# Shaping a nanobody against ribosome hibernation promoting factor

Ribosome hibernation promoting factor is a bacterial protein that helps hold ribosomes in an inactive state. The site considered here spanned two of its helices and the loops beside them.

Target sequence: MNLTISGHHLEVTPALRSYVTSKLDRVTRHFDQVVDVKVLLSVENKQEKDKRQRAECRIGVKGNDLFAESAHEDLYAAVDELVDKLDRQVAKHKEKLQSHDRAAAKHLM

Starting nanobody sequence: QVQLVESGGGLVQAGGSLRLSCAASGFTSPIILMAWYRQAPGKQRELVAAITSSGGKSYADFVKGRFTISRGNAKNTVYLQMNSLSVEDTAVYYCATATDLTRYRYDDYWGQGTQVTVSS

The two are predicted to dock like this:
Amino acid sequence: MNLTISGHHLEVTPALRSYVTSKLDRVTRHFDQVVDVKVLLSVENKQEKDKRQRAECRIGVKGNDLFAESAHEDLYAAVDELVDKLDRQVAKHKEKLQSHDRAAAKHLM
Amino acid sequence: QVQLVESGGGLVQAGGSLRLSCAASGFTSPIILMAWYRQAPGKQRELVAAITSSGGKSYADFVKGRFTISRGNAKNTVYLQMNSLSVEDTAVYYCATATDLTRYRYDDYWGQGTQVTVSS
Repeated sequence: MNLTISGHHLEVTPALRSYVTSKLDRVTRHFDQVVDVKVLLSVENKQEKDKRQRAECRIGVKGNDLFAESAHEDLYAAVDELVDKLDRQVAKHKEKLQSHDRAAAKHLM
Repeated sequence: QVQLVESGGGLVQAGGSLRLSCAASGFTSPIILMAWYRQAPGKQRELVAAITSSGGKSYADFVKGRFTISRGNAKNTVYLQMNSLSVEDTAVYYCATATDLTRYRYDDYWGQGTQVTVSS
């Protein structure tokens, strides 16, 4: 898996990098169509006391990309939400492929 | 001065249990992550378990329900209950925290680590 983690207006610290890497390993371990994974972590400049933290991820698969994003006042929470969204998208993608394969198999039999 | 002191590591037989503790002191900025990481020889440091500022608990996939992260009654202590240990869990376990130092930066803090060795 080719994983790229970038920060925009944010320093990606060792703990943050390890956190993201570990969480995405769960998502991609059993998804063999993955070509690459690109994560962008960013901070939006807000006047409110709370920071607006964003996490977005694009998972490159053959012919298509899966994309998710999240925002939270806490970047680690944003990453958790992002991973949950990606898990659901990967599950839907796998189900679609399996459904297509079953339909094709019926025609051949 | 920020300090993270881990304890509870040691040698244990496969299938056994250990409880790691981390005492944190000296923080003046909000702690947004309290976590355990581990590093085996020749491997990269990896997340084991975390408690985020939203209150959620998160576990690495390899934990598979065997470990439980919790906070002590004083919120500056974090624990890792490790059950059903196997040789593959042998590593140095690090307590880590992250704080919101500025609107553009988090700071990491790491303990010295505590060795966990699981014998077959």

All structures and binding effects described here were computed, and none was measured. Residues are numbered sequentially along each chain, without an antibody numbering scheme.

In the starting model, binder I32, L33, T52, A98 and Y106 gathered around target Y76. The binder's framework lay along the helix bearing target A15, Y19 and K23, while its CDR3 reached the loop around target E11 and T13. Each design was built on, and compared with, the best one so far, called the template.

## CDR3 and its neighbors at the target loops

Y104R, in CDR3, reduced predicted binding. The tyrosine had only grazed target H9, L10 and E11, and arginine did much the same while also brushing V43. Binder R103 gained a backbone hydrogen bond to target Q53, but framework L47 lost its contact with target K23. The new charge apparently found no partner to justify a more flexible side chain.

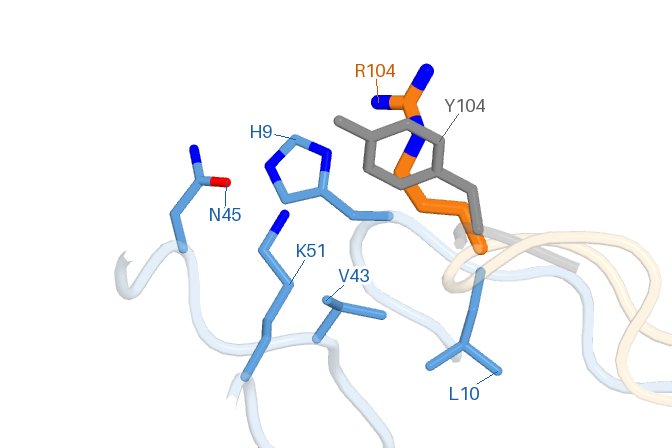
Y104R near target H9, L10 and V43, with the old side chain in gray, the new one in orange and target residues in blue. The close-ups each come from a single predicted structure, whose polar contacts are dashed; the text goes by what most predictions agree on, which may be fewer bonds.

S53H+R103Y was computed to be strongly unfavorable. In CDR2, S53 had hydrogen-bonded to target D74, whereas R103 in CDR3 had no lasting partner. The variant could not be placed reliably on the target. Histidine may have been too bulky for the serine's position, but the two effects could not be separated.

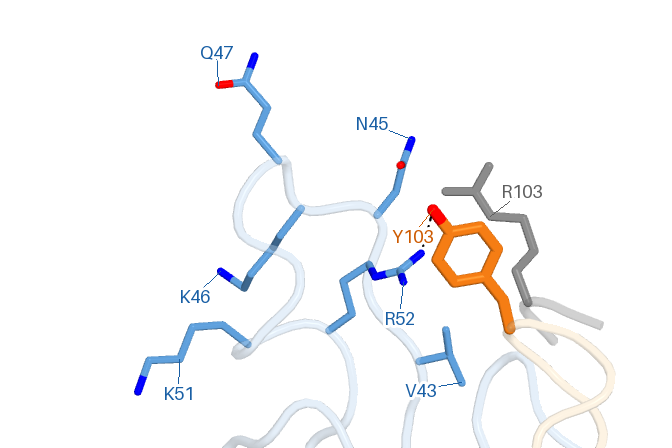
R103Y beside target V43, K51 and R52.

With I32P+K57T+D100R+Y104R, predicted binding was greatly improved. In CDR1, proline kept the isoleucine's contacts with target D74 and Y76. In CDR2, T57 made a backbone hydrogen bond to target K23, where the lysine had made no steady contact. In CDR3, the previously unengaged position 100 now bonded to the backbone of target E73, and R104 rested against target H9 and paired backbone to backbone with E11.

The nanobody also shifted. Binder T52 gained contacts with target Y19 and D80, including a hydrogen bond to the latter, while framework Y37 and L47 lost their hydrogen bonds to target A15 and S22. Removing a lysine near target K23 and an aspartate near target E73 may have eased charge repulsion. No single replacement could be credited, although Y104R, unfavorable alone, was evidently acceptable in this company. All four were carried forward in the new template.

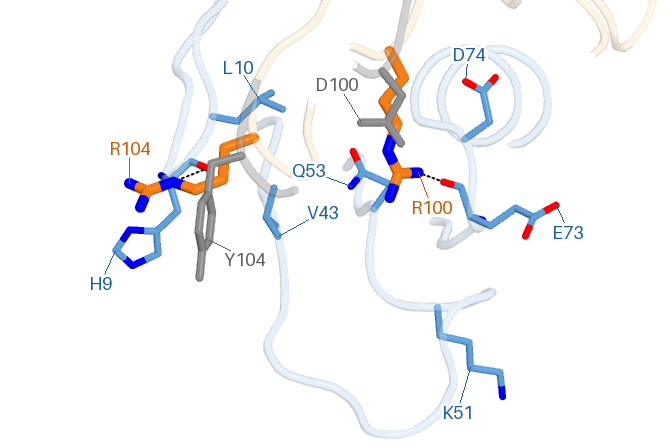
Y104R and D100R with target H9, V43, Q53, E73 and D74.

R103P left predicted binding essentially unchanged. Binder R103 had sat close to the like charge of target R52 while hydrogen-bonding through its backbone to target Q53. Proline removed the charge and kept the bond, and it was not adopted.

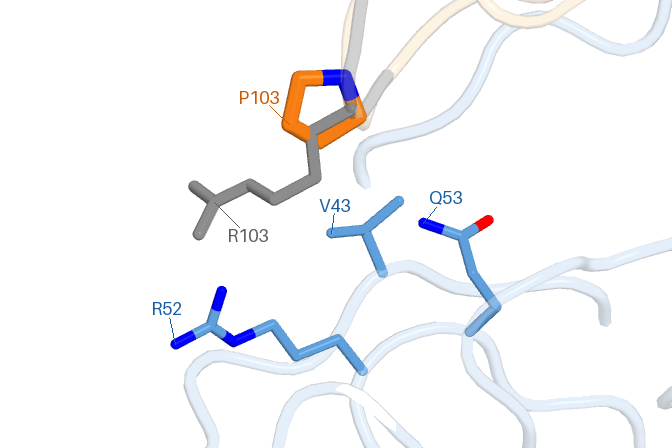
R103P next to target V43, R52 and Q53.

R103V was likewise computed to be about neutral, so arginine stayed. Valine also preserved the bond to target Q53. That such different residues performed alike suggested that this position contributed mainly through its backbone, and that the nearby positive charge cost little.

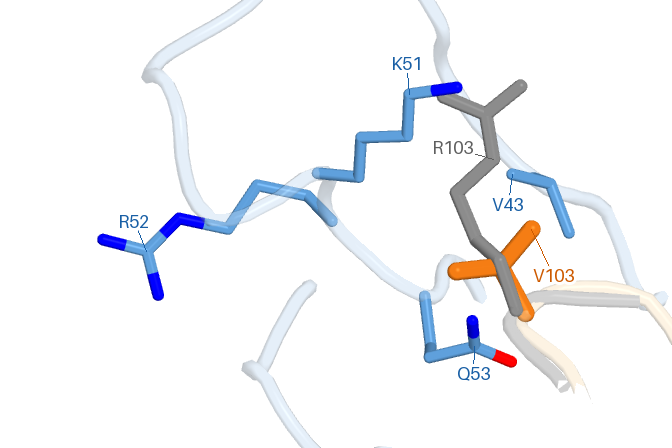
R103V among target V43, K51, R52 and Q53.

## CDR2 and the helical face

G56R+Y59S+R105H+Y106V was expected to reduce affinity sharply. In CDR2, the G56 backbone had bonded to target D80 and Y59 had skimmed target S22. In CDR3, R105 had lightly touched target E11, while Y106 lay against target L75 and Y76 and hydrogen-bonded to D74 and the L75 backbone. No dependable binding mode emerged. Valine lacks both the reach and the hydroxyl of tyrosine, making it a plausible cause, though replacing the glycine could also have mattered.

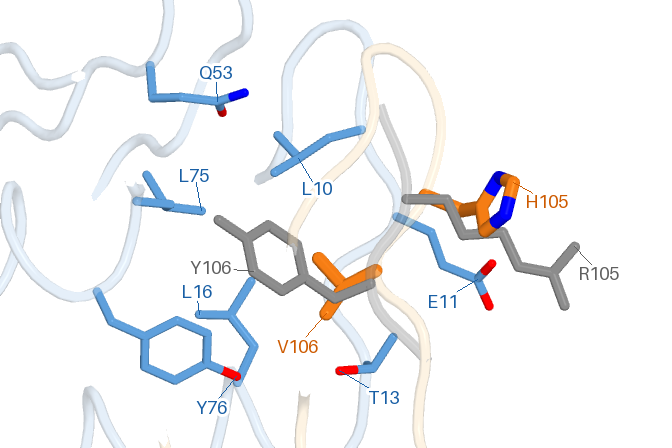
Y106V and R105H with target E11, L75 and Y76.

S54D alone greatly reduced predicted binding. This CDR2 serine had hydrogen-bonded to target D80. Aspartate instead formed salt bridges with target K23 and R26 in a shifted complex, where binder P32 lost target D74, L33 lost target Y76 and A50 lost target Y19. Repulsion from D80 probably encouraged the move. Neither the salt bridges nor new CDR1 contacts along the other helix appeared to repay the lost packing.

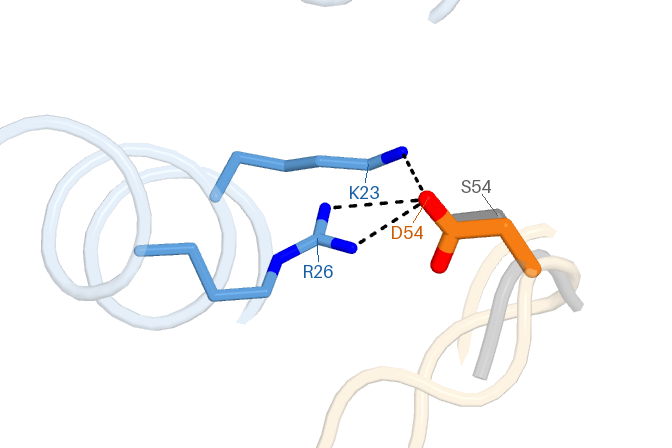
S54D with target K23 and R26, the old binder laid onto the new pose.

S29F+S58A was computed to be favorable and became the template. Binder position 29, in CDR1, had no steady contact with the target before or after. In CDR2, A58 sat against target Y19 and K23 just as serine had. A methyl group may suit an aromatic ring and the aliphatic stem of a lysine better than a hydroxyl does, but the contacts did not reveal which replacement helped.

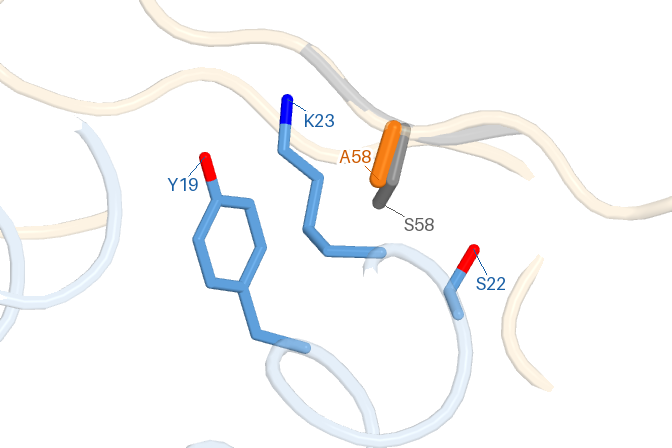
S58A facing target Y19, S22 and K23.

Predicted binding fell steeply with L33I+S54R+T57V+D108L. Binder L33 had bridged target Y19 and Y76, S54 had bonded to target D80, and the T57 backbone to target K23. In CDR3, D108 had hydrogen-bonded to target T13 and the A15 backbone. The variant had no trustworthy placement. It altered central packing and polar contacts together, so the loss could not be traced to one position.

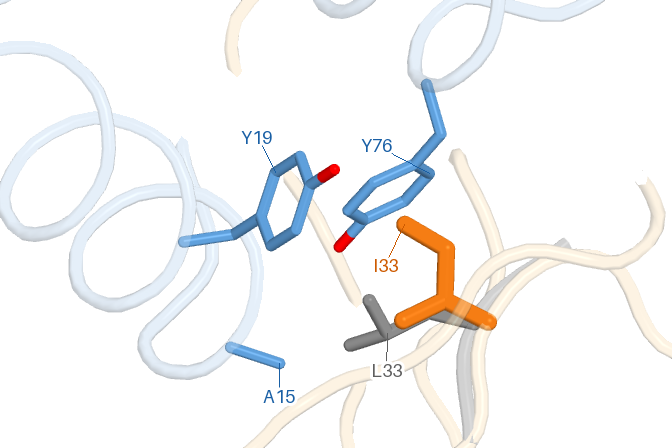
L33I with target A15, Y19 and Y76, the variant laid onto the template's pose.

L33F+A58L+R100N+D108N made little difference to predicted binding, and the template was kept. Binder F33 still spanned target Y19 and Y76, and L58 touched target Y19 and S22 instead of Y19 and K23. Both asparagines lost their predecessors' hydrogen bonds and made only glancing contact. Binder L47, A50 and Y59 also lost contacts, but S53 gained a bond to target D74, S54 met target A77 and R105 met target E11. Gains and losses may have roughly cancelled.

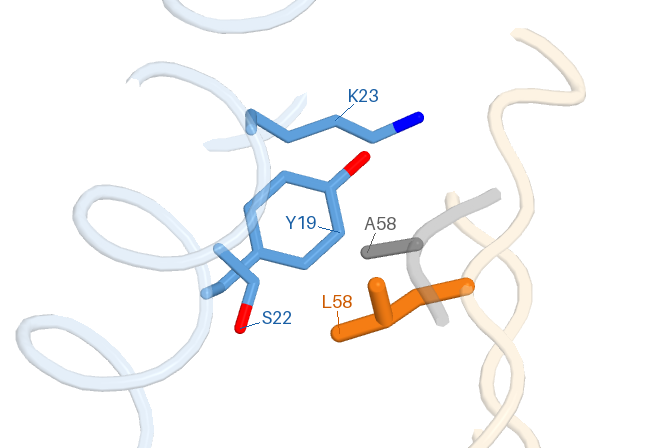
A58L alongside target Y19, S22 and K23.

## Around target Y76 and Y19

The CDR3 pair A98D+Y106S was computed to be highly unfavorable. Binder D98 kept the alanine's contact with target Y76 and added a hydrogen bond. S106, however, only brushed target T13, giving up all the tyrosine's interactions with D74, L75 and Y76. Binder R100 moved from target E73 to E11 and L75, and R103 lost its bond to target Q53. Loss of the ring was a likely cause, though a carboxylate in a packed position may have added a desolvation cost.

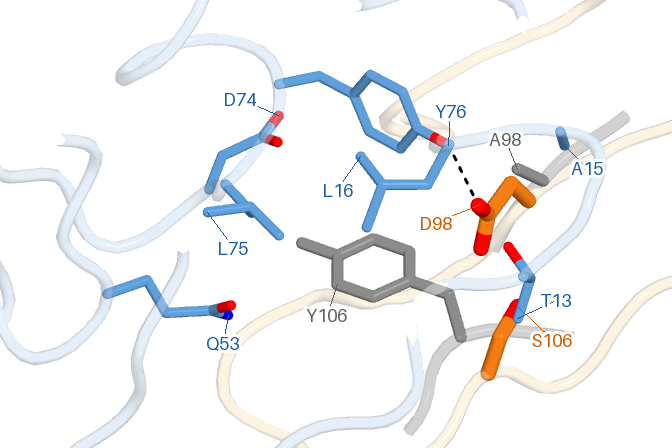
Y106S and A98D with target T13, D74, L75 and Y76.

A58V was expected to reduce affinity. Valine retained target Y19 and K23 and also reached S22, but binder Y59 lost its backbone bond to that serine and L47 lost contact with target S18. Leucine at position 58 had been accompanied by the same losses, in a design whose other changes may have compensated. Extra bulk here seemed to hold neighboring binder residues off the helix.

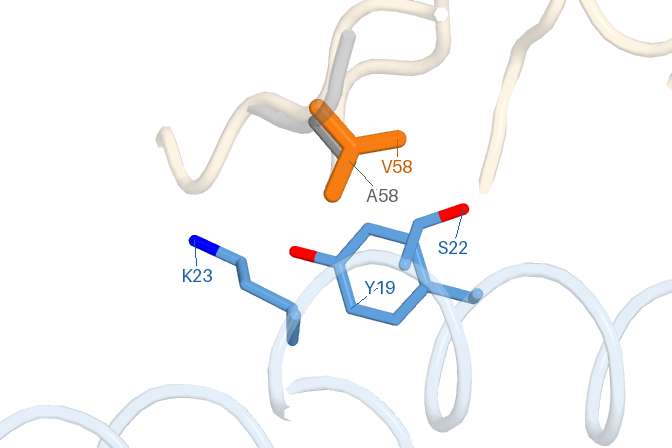
A58V against target Y19, S22 and K23.

Y106R reduced predicted binding severely, leaving no reliable model of the complex. Arginine might have seemed a reasonable partner for target D74, but the tyrosine had combined a bond to that residue with one to the L75 backbone and a flat surface against L75 and Y76. This single replacement showed the importance of binder position 106, supporting the suspicion raised by the designs containing valine and serine there.

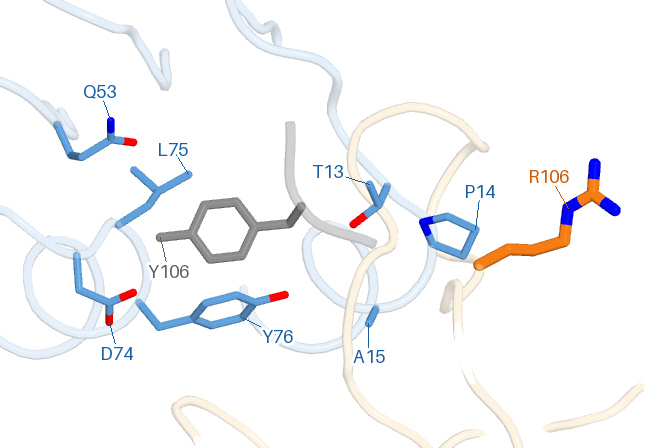
Y106R near target D74, L75 and Y76, the variant laid onto the template's pose.

For A98I+R100Y, the computed effect was strongly unfavorable. Binder A98 had fitted against target Y76, and R100 had bonded to the backbone of target E73. No convincing arrangement was found for the variant. Because an earlier design had tolerated losing the R100 bond, crowding by the branched isoleucine was a reasonable guess, although the new tyrosine could also have interfered.

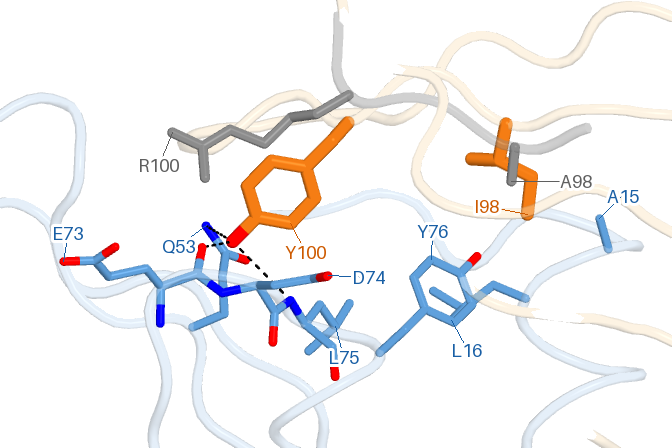
R100Y and A98I with target E73, D74 and Y76.

## The CDR3 rim and adjoining helix contacts

A50Y+R104I+R105Y+D108I greatly reduced predicted binding. In CDR2, the small A50 had touched target Y19. In CDR3, R104 had engaged target H9 and the E11 backbone, R105 had formed a salt bridge with target E11, and D108 had bonded to target T13 and A15. The resulting complex was too uncertain to interpret. Hydrophobic side chains probably matched this polar rim poorly, and tyrosine may not have fitted at position 50.

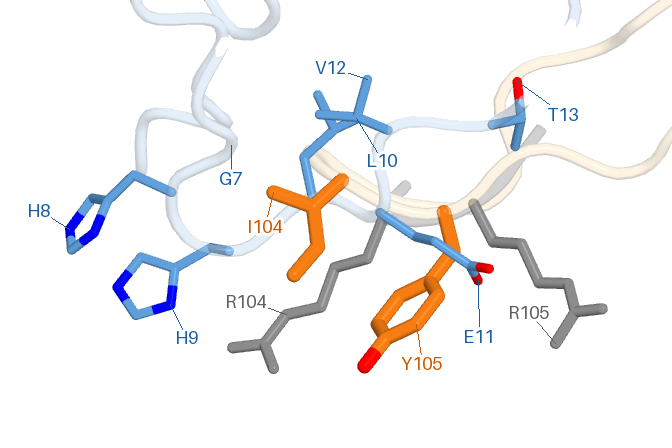
R104I and R105Y by target H9, L10 and E11, the variant laid onto the template's pose.

D107K was expected to enhance affinity and was carried into the template. Neither residue at this CDR3 position made steady contact with the target. Nearby, binder R104 gained contact with target V43, while its backbone bond to target E11 and the salt bridge from binder R105 both disappeared. These contacts did not readily explain the gain. The charge reversal may have altered the loop's conformation or favored the approach to acidic target residues.

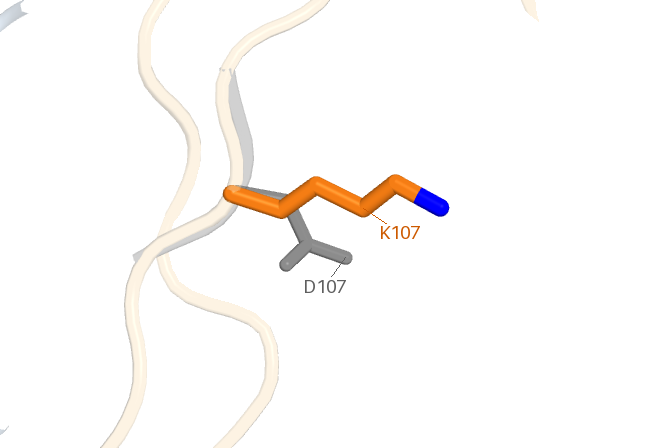
D107K, with no target residue close enough to be drawn.

P32S+S54R+A58Q+D108Y was computed to be very unfavorable. Binder P32 had rested on target D74 and Y76, S54 had touched target A77 and bonded to D80, A58 had met target Y19 and K23, and D108 had bonded to the backbone of target A15. The variant could not be positioned with confidence. Larger side chains may have crowded the helical face. Both designs containing S54R fared badly despite its potential attraction to target D80, but neither isolated it.

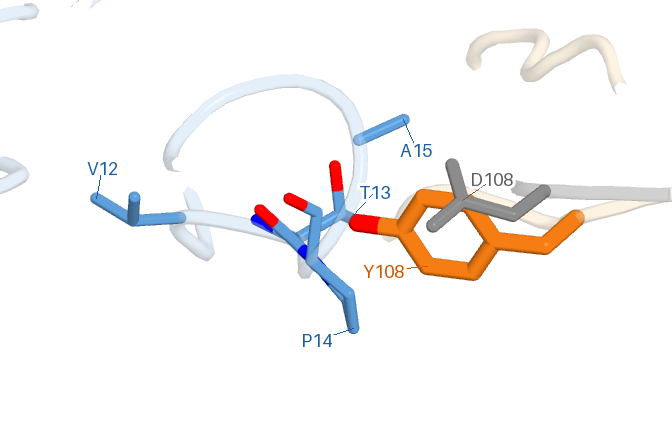
D108Y beside target T13, P14 and A15, the variant laid onto the template's pose.

With P32A+T52L+R104I+D108Y, predicted binding was again much reduced, and the binding mode was unresolved. Binder T52 had nestled among target Y19, Y76 and D80, making a hydrogen bond to D80 that a leucine side chain cannot supply. The other replacements affected contacts with target D74 and Y76, with H9 and V43, and with A15, so any of them could have contributed.

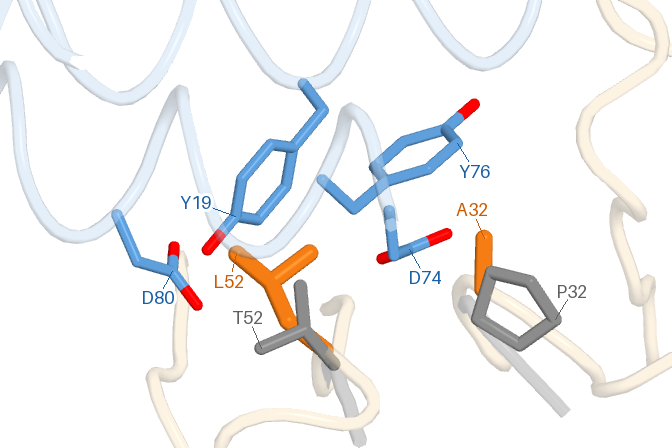
T52L and P32A with target Y19, D74, Y76 and D80, the variant laid onto the template's pose.

## The interface as a whole

The best design carried S29F+I32P+K57T+S58A+D100R+Y104R+D107K. Its predicted binding was greatly improved over the start, and its interface was modelled with confidence.

Final nanobody sequence: QVQLVESGGGLVQAGGSLRLSCAASGFTFPIPLMAWYRQAPGKQRELVAAITSSGGTAYADFVKGRFTISRGNAKNTVYLQMNSLSVEDTAVYYCATATRLTRRRYKDYWGQGTQVTVSS

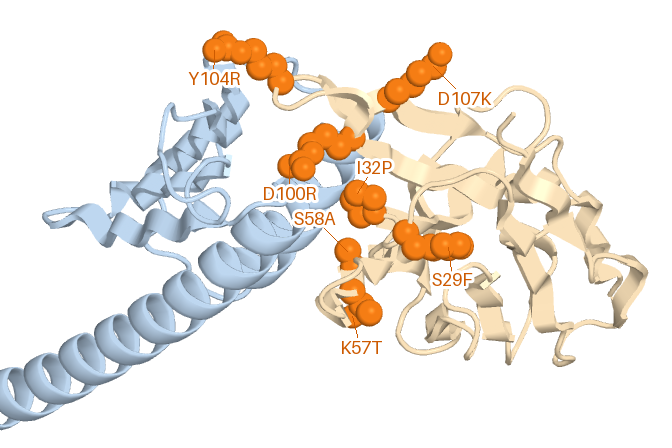
The whole final complex, with the target in pale blue, the binder in pale orange and side chains that differ from the start as orange spheres.

The predictions favored a binder that enclosed target Y19 and Y76 and offered hydrogen bonds to the adjacent D74 and D80. The clearest preferences were for tyrosine at binder position 106, supplying both a ring and a hydroxyl, and for serine over an acidic residue at 54. Around them, the best model used nonpolar P32 and L33, small A50, A58 and A98, and the compact, polar T52.

Binder positions 56, 57, 59 and 103 bonded through their backbones, and 103 accepted quite different side chains. At the edges, binder D61 paired with target R29 and D108 with the backbone of target A15. A more positive CDR3 was favored in context, although only D107K was shown to help on its own.

The predictions argued against losing the ring at binder position 106, placing a negative charge opposite target D80, or enlarging position 58 to valine. Less certainly, since they came only with other replacements, they also disfavored bulk at 50, 52 and 98 and large hydrophobic residues at 108. New polar contacts did not rescue predicted binding when packing around target Y76 was lost.